Fitting a nanobody to a cyanobacterial DUF1823 protein

The site on this DUF1823 domain-containing protein poses a problem of mixed chemistry. Acidic and polar side chains lie among prolines, aliphatic residues and a tryptophan, so a binder must cover greasy patches without stranding the polar groups beside them. All structures and binding effects here are computed, and none is measured.

Target: MTDLPPLNADTIWAILNDTIDDTIANRLVCHYLGYDDKTVDPQWLEAYPDPPNFIESRPAVVKLTRSIPPENKQLLKEQLGFGGYKVDELVPRKTRRATMANWLLSYMQQNQIPL

Starting nanobody: QVQLQESGGGLVQAGGSLRLSCAASGSDLSKSPMGWYRQAPGKQREFVAISLRGSNFPAGSVKGRFTISRDNAKNTVYLQMNSLEPEDTAVYYCNVQQGRDQYWGQGTQVTVSA

A model of the two together, with the target as the first chain:
Amino acid sequence: MTDLPPLNADTIWAILNDTIDDTIANRLVCHYLGYDDKTVDPQWLEAYPDPPNFIESRPAVVKLTRSIPPENKQLLKEQLGFGGYKVDELVPRKTRRATMANWLLSYMQQNQIPL
Amino acid sequence: QVQLQESGGGLVQAGGSLRLSCAASGSDLSKSPMGWYRQAPGKQREFVAISLRGSNFPAGSVKGRFTISRDNAKNTVYLQMNSLEPEDTAVYYCNVQQGRDQYWGQGTQVTVSA
Repeated sequence: MTDLPPLNADTIWAILNDTIDDTIANRLVCHYLGYDDKTVDPQWLEAYPDPPNFIESRPAVVKLTRSIPPENKQLLKEQLGFGGYKVDELVPRKTRRATMANWLLSYMQQNQIPL
Repeated sequence: QVQLQESGGGLVQAGGSLRLSCAASGSDLSKSPMGWYRQAPGKQREFVAISLRGSNFPAGSVKGRFTISRDNAKNTVYLQMNSLEPEDTAVYYCNVQQGRDQYWGQGTQVTVSA
């Protein structure tokens, strides 16, 4: 049993609001990519045999971004009304957390997980 | 408009226990995530525990020692802190989220002496 927060809108907001830490956010993405139960896509394993750190690895977060279907690229805005961080909040850590949040929303949409 | 009032801090010897309370007012928060954070002098604020729709997630550093709980009838969240260590010394803050909005209390000091 993995000690992870539930996948729902509150958790997505906690990632965006920085009220859960980088480790929990990263474990969520890696869990749903399939690293915990070894169902992860072979293309992910080829690049990252171990679960990547999306906060510290720009190439990993770029791969994550590219894996989001085009119709799901704006789910943070469409589903949560999140239009982005203010200019003075824009640092790589924040933008990578937002990418992770949007990827999780995309996962929820694709798997019919309610907000 | 949400107001948070922390209480229960104080001085305690290592190995002791404290229970923090955070009473919320100004809106129905029964479904809102509520959590505890702490800041020691010269350090960044760090996550301690969060209650997300009845599920509770402590930080790894306090897992097994700290327990978050919630009384929705009183709009109150608690942090039971056991086996306290000097490194737990910090100001403890309560937080509640309502979507994008966050509300913070003023903090309560916890001091753990050797």

Numbering is sequential along each chain, with no antibody scheme. Initially, the binder's CDR2 lies along target residues Asp3 to Pro6 and Asp10, CDR3 meets Trp13, Ala14, Asn17 and Thr19, and the framework reaches Thr19 and Ile24. Each trial makes substitutions in the template, the best design so far.

Q: In trial 1, is the K31G, L52S, N95D variant predicted to retain less affinity than the template?

A: Yes, far less, and no reliable complex emerges. Binder Leu52 rests against target Pro6 and Asp10, while Lys31 and Asn95 only graze the target. Serine probably gives up useful nonpolar cover, but the three effects cannot be separated.

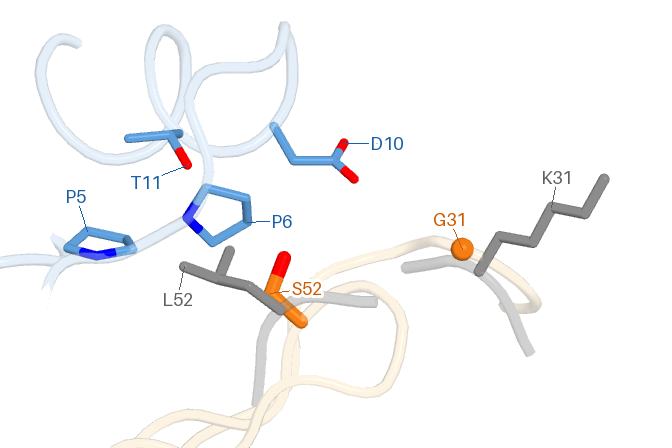
L52S and K31G overlaid on the template's pose near target Pro6 and Asp10, with old side chains gray, new ones orange and target residues blue. Each close-up shows one of several predicted models, with close polar atoms joined by dashes; the text goes by what most predictions agree on, which may be fewer bonds.

Q: In trial 2, does R53K weaken or strengthen predicted binding?

A: It strengthens it, and this variant becomes the template. In CDR2, Arg53 forms a salt bridge with target Asp10, whereas lysine lies against target Pro6. Framework Phe47 also gains contact with target Ile20. The salt bridge appears dispensable, perhaps because exposed charge pairs compete with water.

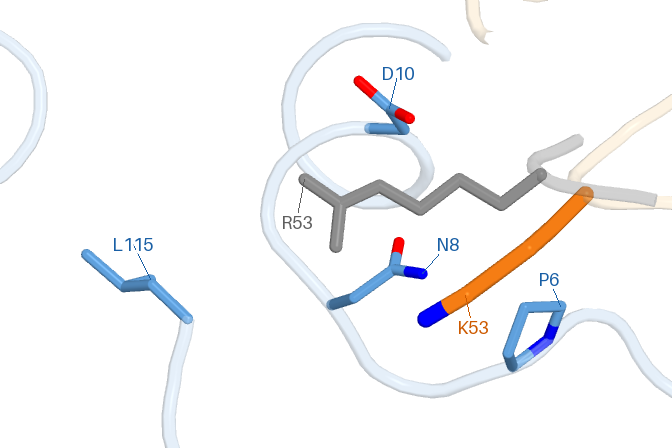
R53K with target Pro6, Asn8 and Asp10.

Q: In trial 3, is the design a worse binder in the model after Q102N?

A: Yes, much worse. Gln102 of CDR3 hydrogen-bonds to the backbone of target Asn17 and touches both Asn17 and Thr19. Asparagine, one carbon shorter, keeps only the packing on Asn17. In this template the lost reach seems costly, even though binder Gln97 gains a hydrogen bond to the target's Ala14 backbone.

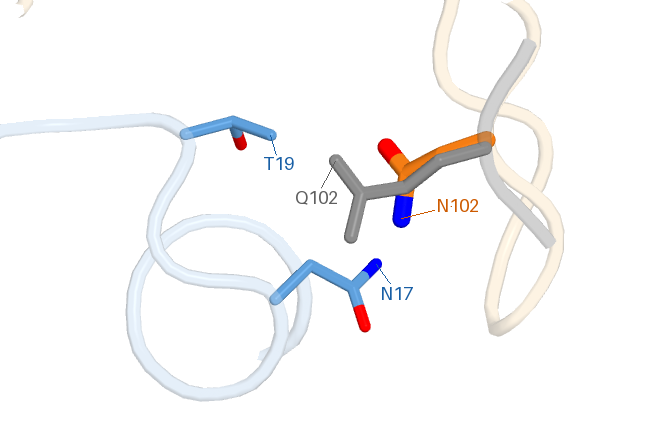
Q102N with target Asn17 and Thr19.

Q: What do the predictions advise for trial 4, N95Y, Q97Y and R100L: keep, cut or indifferent?

A: Cut; modelled binding worsens sharply, with no dependable pose. In the template, Gln97 hydrogen-bonds to target Asn17, Thr19 and the Asp10 backbone, and Arg100 lies on target Trp13 and Phe82 while bonding to the Gly84 backbone. Leucine cannot make that bond, and the tyrosines may crowd the interface.

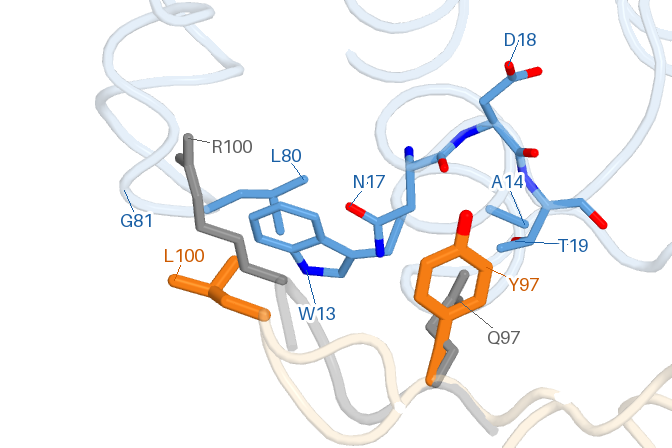
Q97Y and R100L overlaid on the template's pose near target Trp13, Asn17 and Thr19.

Q: In trial 5, is predicted binding preserved, improved or reduced by P33G, N95S and G99R?

A: Greatly reduced, and the binder finds no convincing placement. Pro33 of CDR1 sits against target Asp10, and the backbone of CDR3 Gly99 hydrogen-bonds to target Asn17. Exchanging rigid proline and flexible glycine for other residues could reshape both loops, though no single cause is isolated.

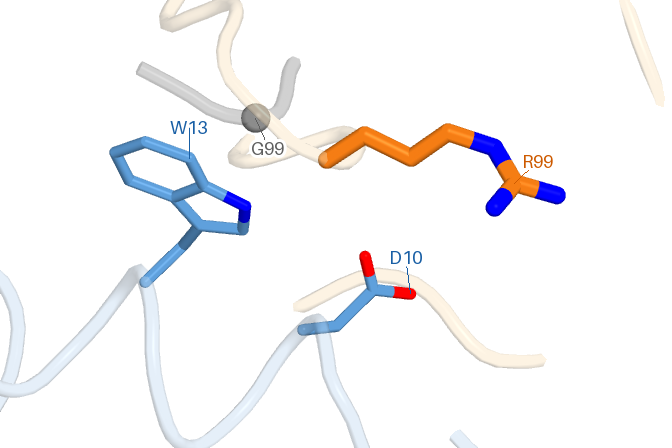
G99R with target Asp10 and Trp13.

Q: Could you check trial 6: is the Q97M version expected to bind better than the template?

A: No, it is a poorer binder. Methionine fits against target Trp13, Ala14, Asn17 and Thr19 but loses the glutamine's hydrogen bonds. With the rest of this template unchanged, the added packing apparently does not repay that loss.

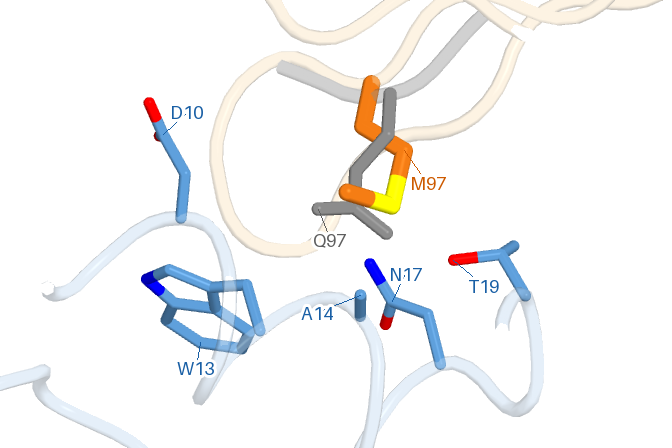
Q97M with target Trp13, Ala14, Asn17 and Thr19.

Q: In trial 7, does the N56D variant retain less computed affinity?

A: No, about the same, and the template stays. Asn56 of CDR2 only brushes target Asp3, and aspartate makes no lasting contact. Framework Lys63 regains the salt bridge to Asp3 that it has in the starting design, without evident benefit.

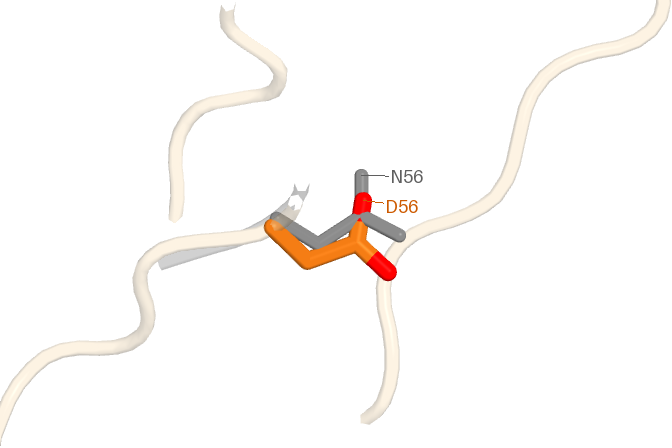
N56D, with no target residue near enough to draw.

Q: In trial 8, do L52F, N56R and A59L weaken or strengthen modelled binding?

A: They weaken it severely, leaving no trustworthy pose. All three CDR2 positions touch the target lightly in this template, with Leu52 near Pro5, Asp10, Thr11 and Ile20. Each replacement is larger, so crowding is plausible: light contact need not mean spare room.

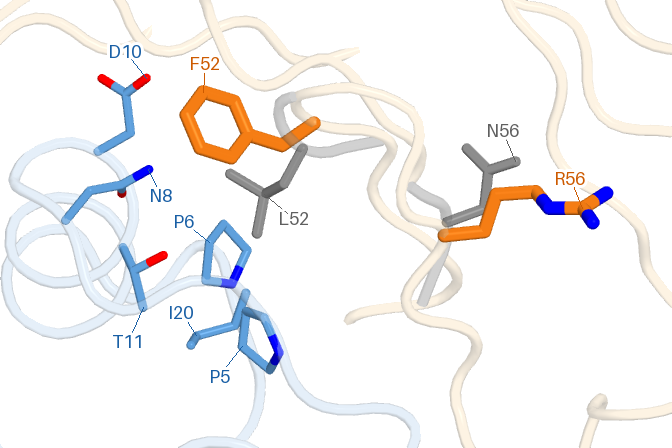
L52F and N56R overlaid on the template's pose near target Pro5, Pro6 and Asp10.

Q: In trial 9, is the design a worse binder after F57K, Q97I and Q102T?

A: Yes, it is predicted to bind far worse, with no settled arrangement. Binder Phe57 covers target Asp3, Leu4 and Pro5, a partly greasy strip that may suit lysine poorly. The short, branched replacements in CDR3 also remove both amides that bond to target Asn17.

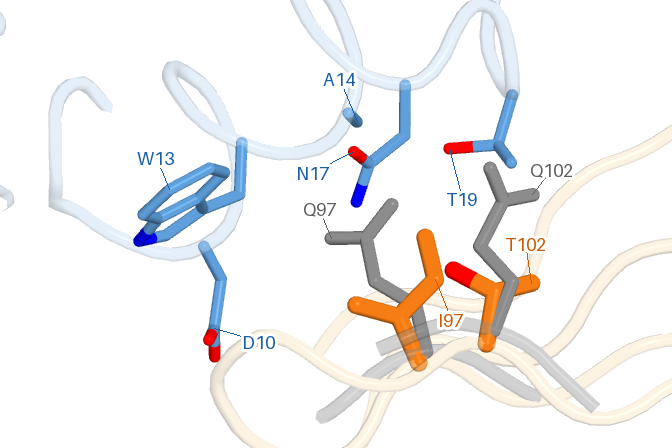
Q97I and Q102T overlaid on the template's pose near target Trp13, Asn17 and Thr19.

Q: What is the call on trial 10, F57L, Q97M and Q102N: keep, cut or indifferent?

A: Keep; predicted binding improves, and all three enter the template. Leu57 covers target Asp3 to Pro5 as phenylalanine does, and binder Leu52 gains packing on Pro6. Met97 lies against target Asp10, Trp13, Ala14 and Asn17, while Asn102 touches Asn17, both without the glutamines' hydrogen bonds. Q97M and Q102N each hurt alone, so their effects depend on context. Leucine may let the binder settle differently, but the contacts do not establish why the combination works.

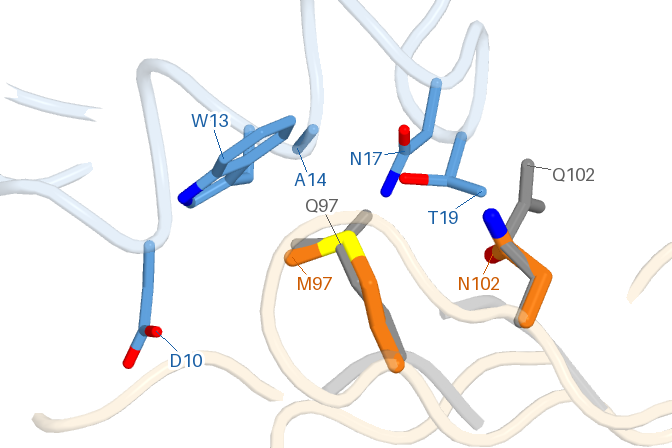
Q97M and Q102N with target Trp13, Ala14, Asn17 and Thr19.

Q: In trial 11, is computed binding preserved, improved or reduced following L52D, S55K and L57I?

A: Heavily reduced, with no credible complex. Binder Leu52 and Leu57 together cover target Asp3 to Pro6, which Ser55 skims. Aspartate puts a charge against the prolines and near target Asp10, a likely penalty, although the other changes may contribute.

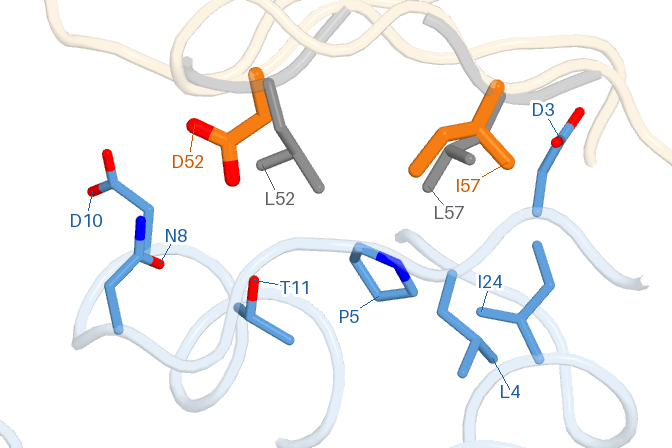
L57I and L52D overlaid on the template's pose near target Leu4, Pro5 and Asp10.

Q: Could you check trial 12: does the S55L, L57F, R100Q version bind better in the model?

A: No, it is far poorer and has no reliable pose. Arg100 lies against target Trp13, and glutamine lacks its reach and the positive charge that favors an aromatic face. Phe57 is tolerated in earlier templates, but might fit badly alongside Leu55 or the altered CDR3.

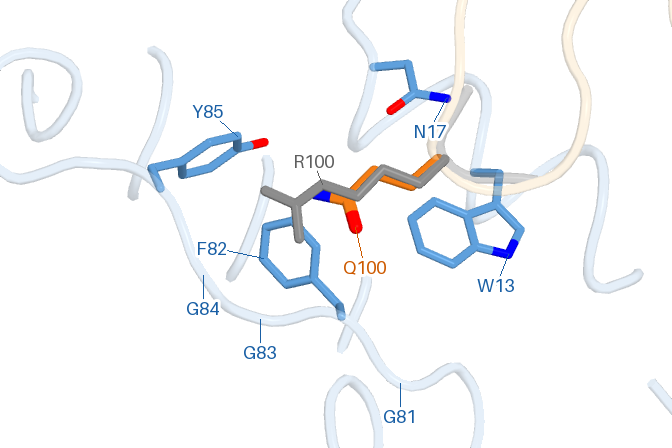
R100Q with target Trp13, Asn17 and Phe82.

Q: In trial 13, is the S55T, L57G, N102S variant expected to retain less affinity?

A: Yes, much less, and its placement is uncertain. Glycine removes the side chain covering target Asp3, Leu4 and Pro5, and serine shortens the one touching target Asn17. Thinning both contacts together may explain the loss.

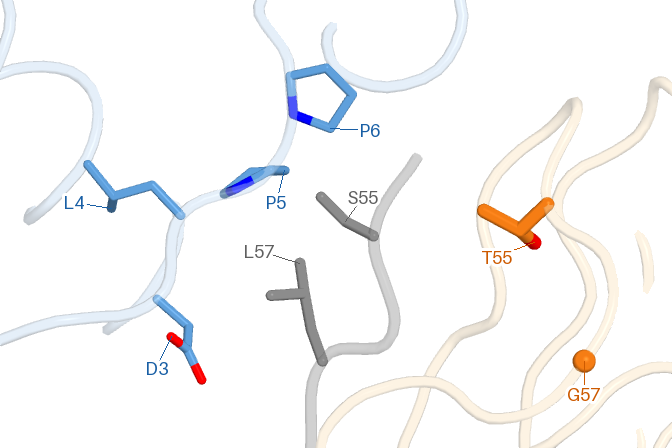
L57G and S55T overlaid on the template's pose near target Asp3 to Pro6.

Q: In trial 14, do I50N, N95H and G99W weaken or strengthen predicted binding?

A: They weaken it greatly, and no firm pose results. Ile50 of CDR2 nestles against target Thr19 and Ile20, where a polar amide probably fits less well. Tryptophan may also disturb the bond from the binder's Gly99 backbone to target Asn17.

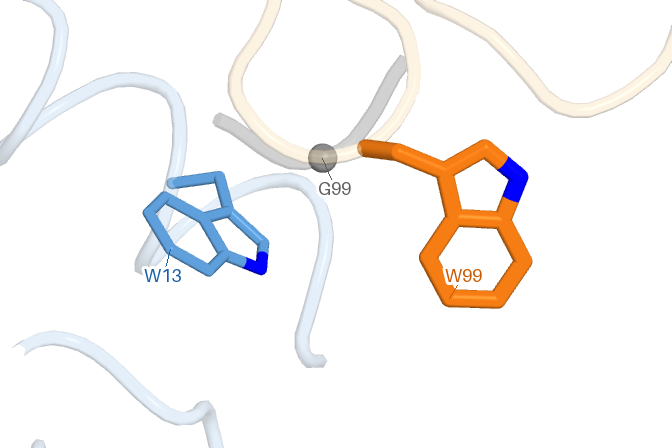
G99W overlaid on the template's pose near target Trp13.

Q: In trial 15, is the design a worse binder after K53S, P58Y and Q98R?

A: No, it is predicted to bind better, and all three join the template. Lys53 by now only grazes target Pro6, whereas serine sits against it and hydrogen-bonds to target Asn8. Tyr58 adds a faint touch on target Ile24, and position 98 makes no stable contact before or after. Serine offers the clearest explanation, but it is not tested alone.

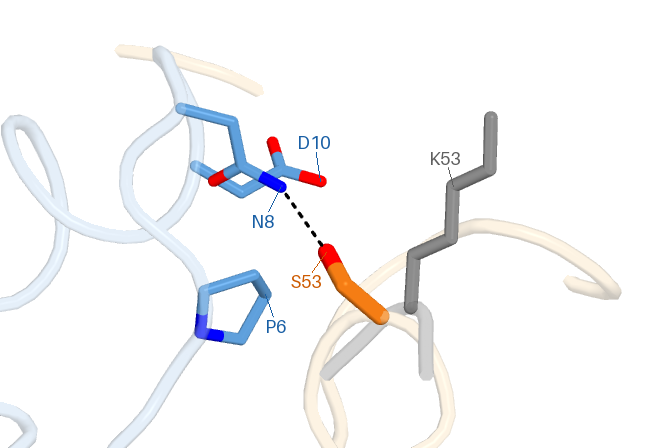
K53S with target Pro6, Asn8 and Asp10.

Q: What is the call on trial 16, P33R, L57V and G99M: keep, cut or indifferent?

A: Cut; computed binding falls steeply, with no dependable complex. Binder Pro33, against target Asp10, and Gly99, bonded to target Asn17, again change together, possibly distorting their loops. Valine also has less reach than leucine toward target Leu4 and Pro5.

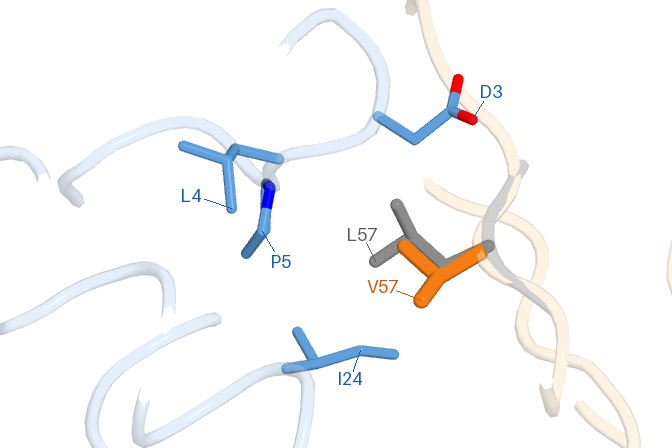
L57V overlaid on the template's pose near target Asp3, Leu4 and Pro5.

The best design comes from trial 15 and differs from the start by R53S, F57L, P58Y, Q97M, Q98R and Q102N. It is predicted to bind far better than the starting nanobody, with a confidently modelled interface.

Final nanobody: QVQLQESGGGLVQAGGSLRLSCAASGSDLSKSPMGWYRQAPGKQREFVAISLSGSNLYAGSVKGRFTISRDNAKNTVYLQMNSLEPEDTAVYYCNVMRGRDNYWGQGTQVTVSA

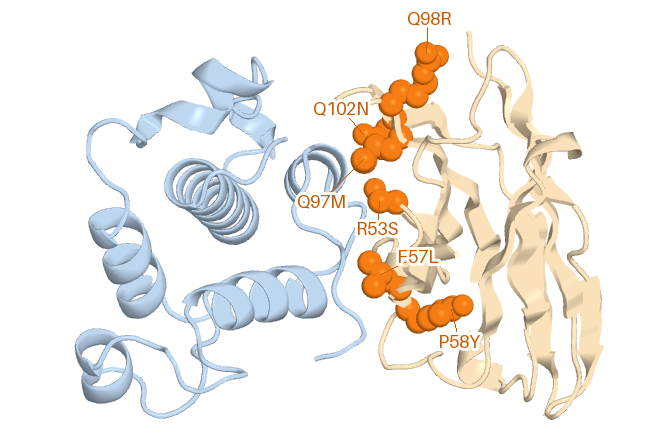
The final complex, with the target pale blue, the binder pale orange and the changed side chains as orange spheres.

For this target, the predictions favor moderately sized nonpolar side chains in CDR2: leucines at 52 and 57 over the target's Asp3 to Pro6 stretch, and Ile50 against its Ile20. A small hydrogen-bonding residue at 53 appears to suit target Asn8, with no salt bridge to Asp10 required. Framework Tyr37, Phe47 and Lys63 support these contacts at target Thr19, Ile24 and Asp3, respectively, though none is varied.

In CDR3, the predictions favor Gly99 bonding to target Asn17 and Arg100 lying on target Trp13 while reaching the backbone of Leu80 and Gly81. Met97 and Asn102 are favored together with Leu57, but neither as a lone replacement for glutamine. The models discourage combinations that put charge at 52 or 57, shrink those side chains, crowd CDR2, or replace Pro33, Asn95, Gly99 or Arg100. Those warnings all come from grouped substitutions, so they apply more firmly to the combinations than to any one residue.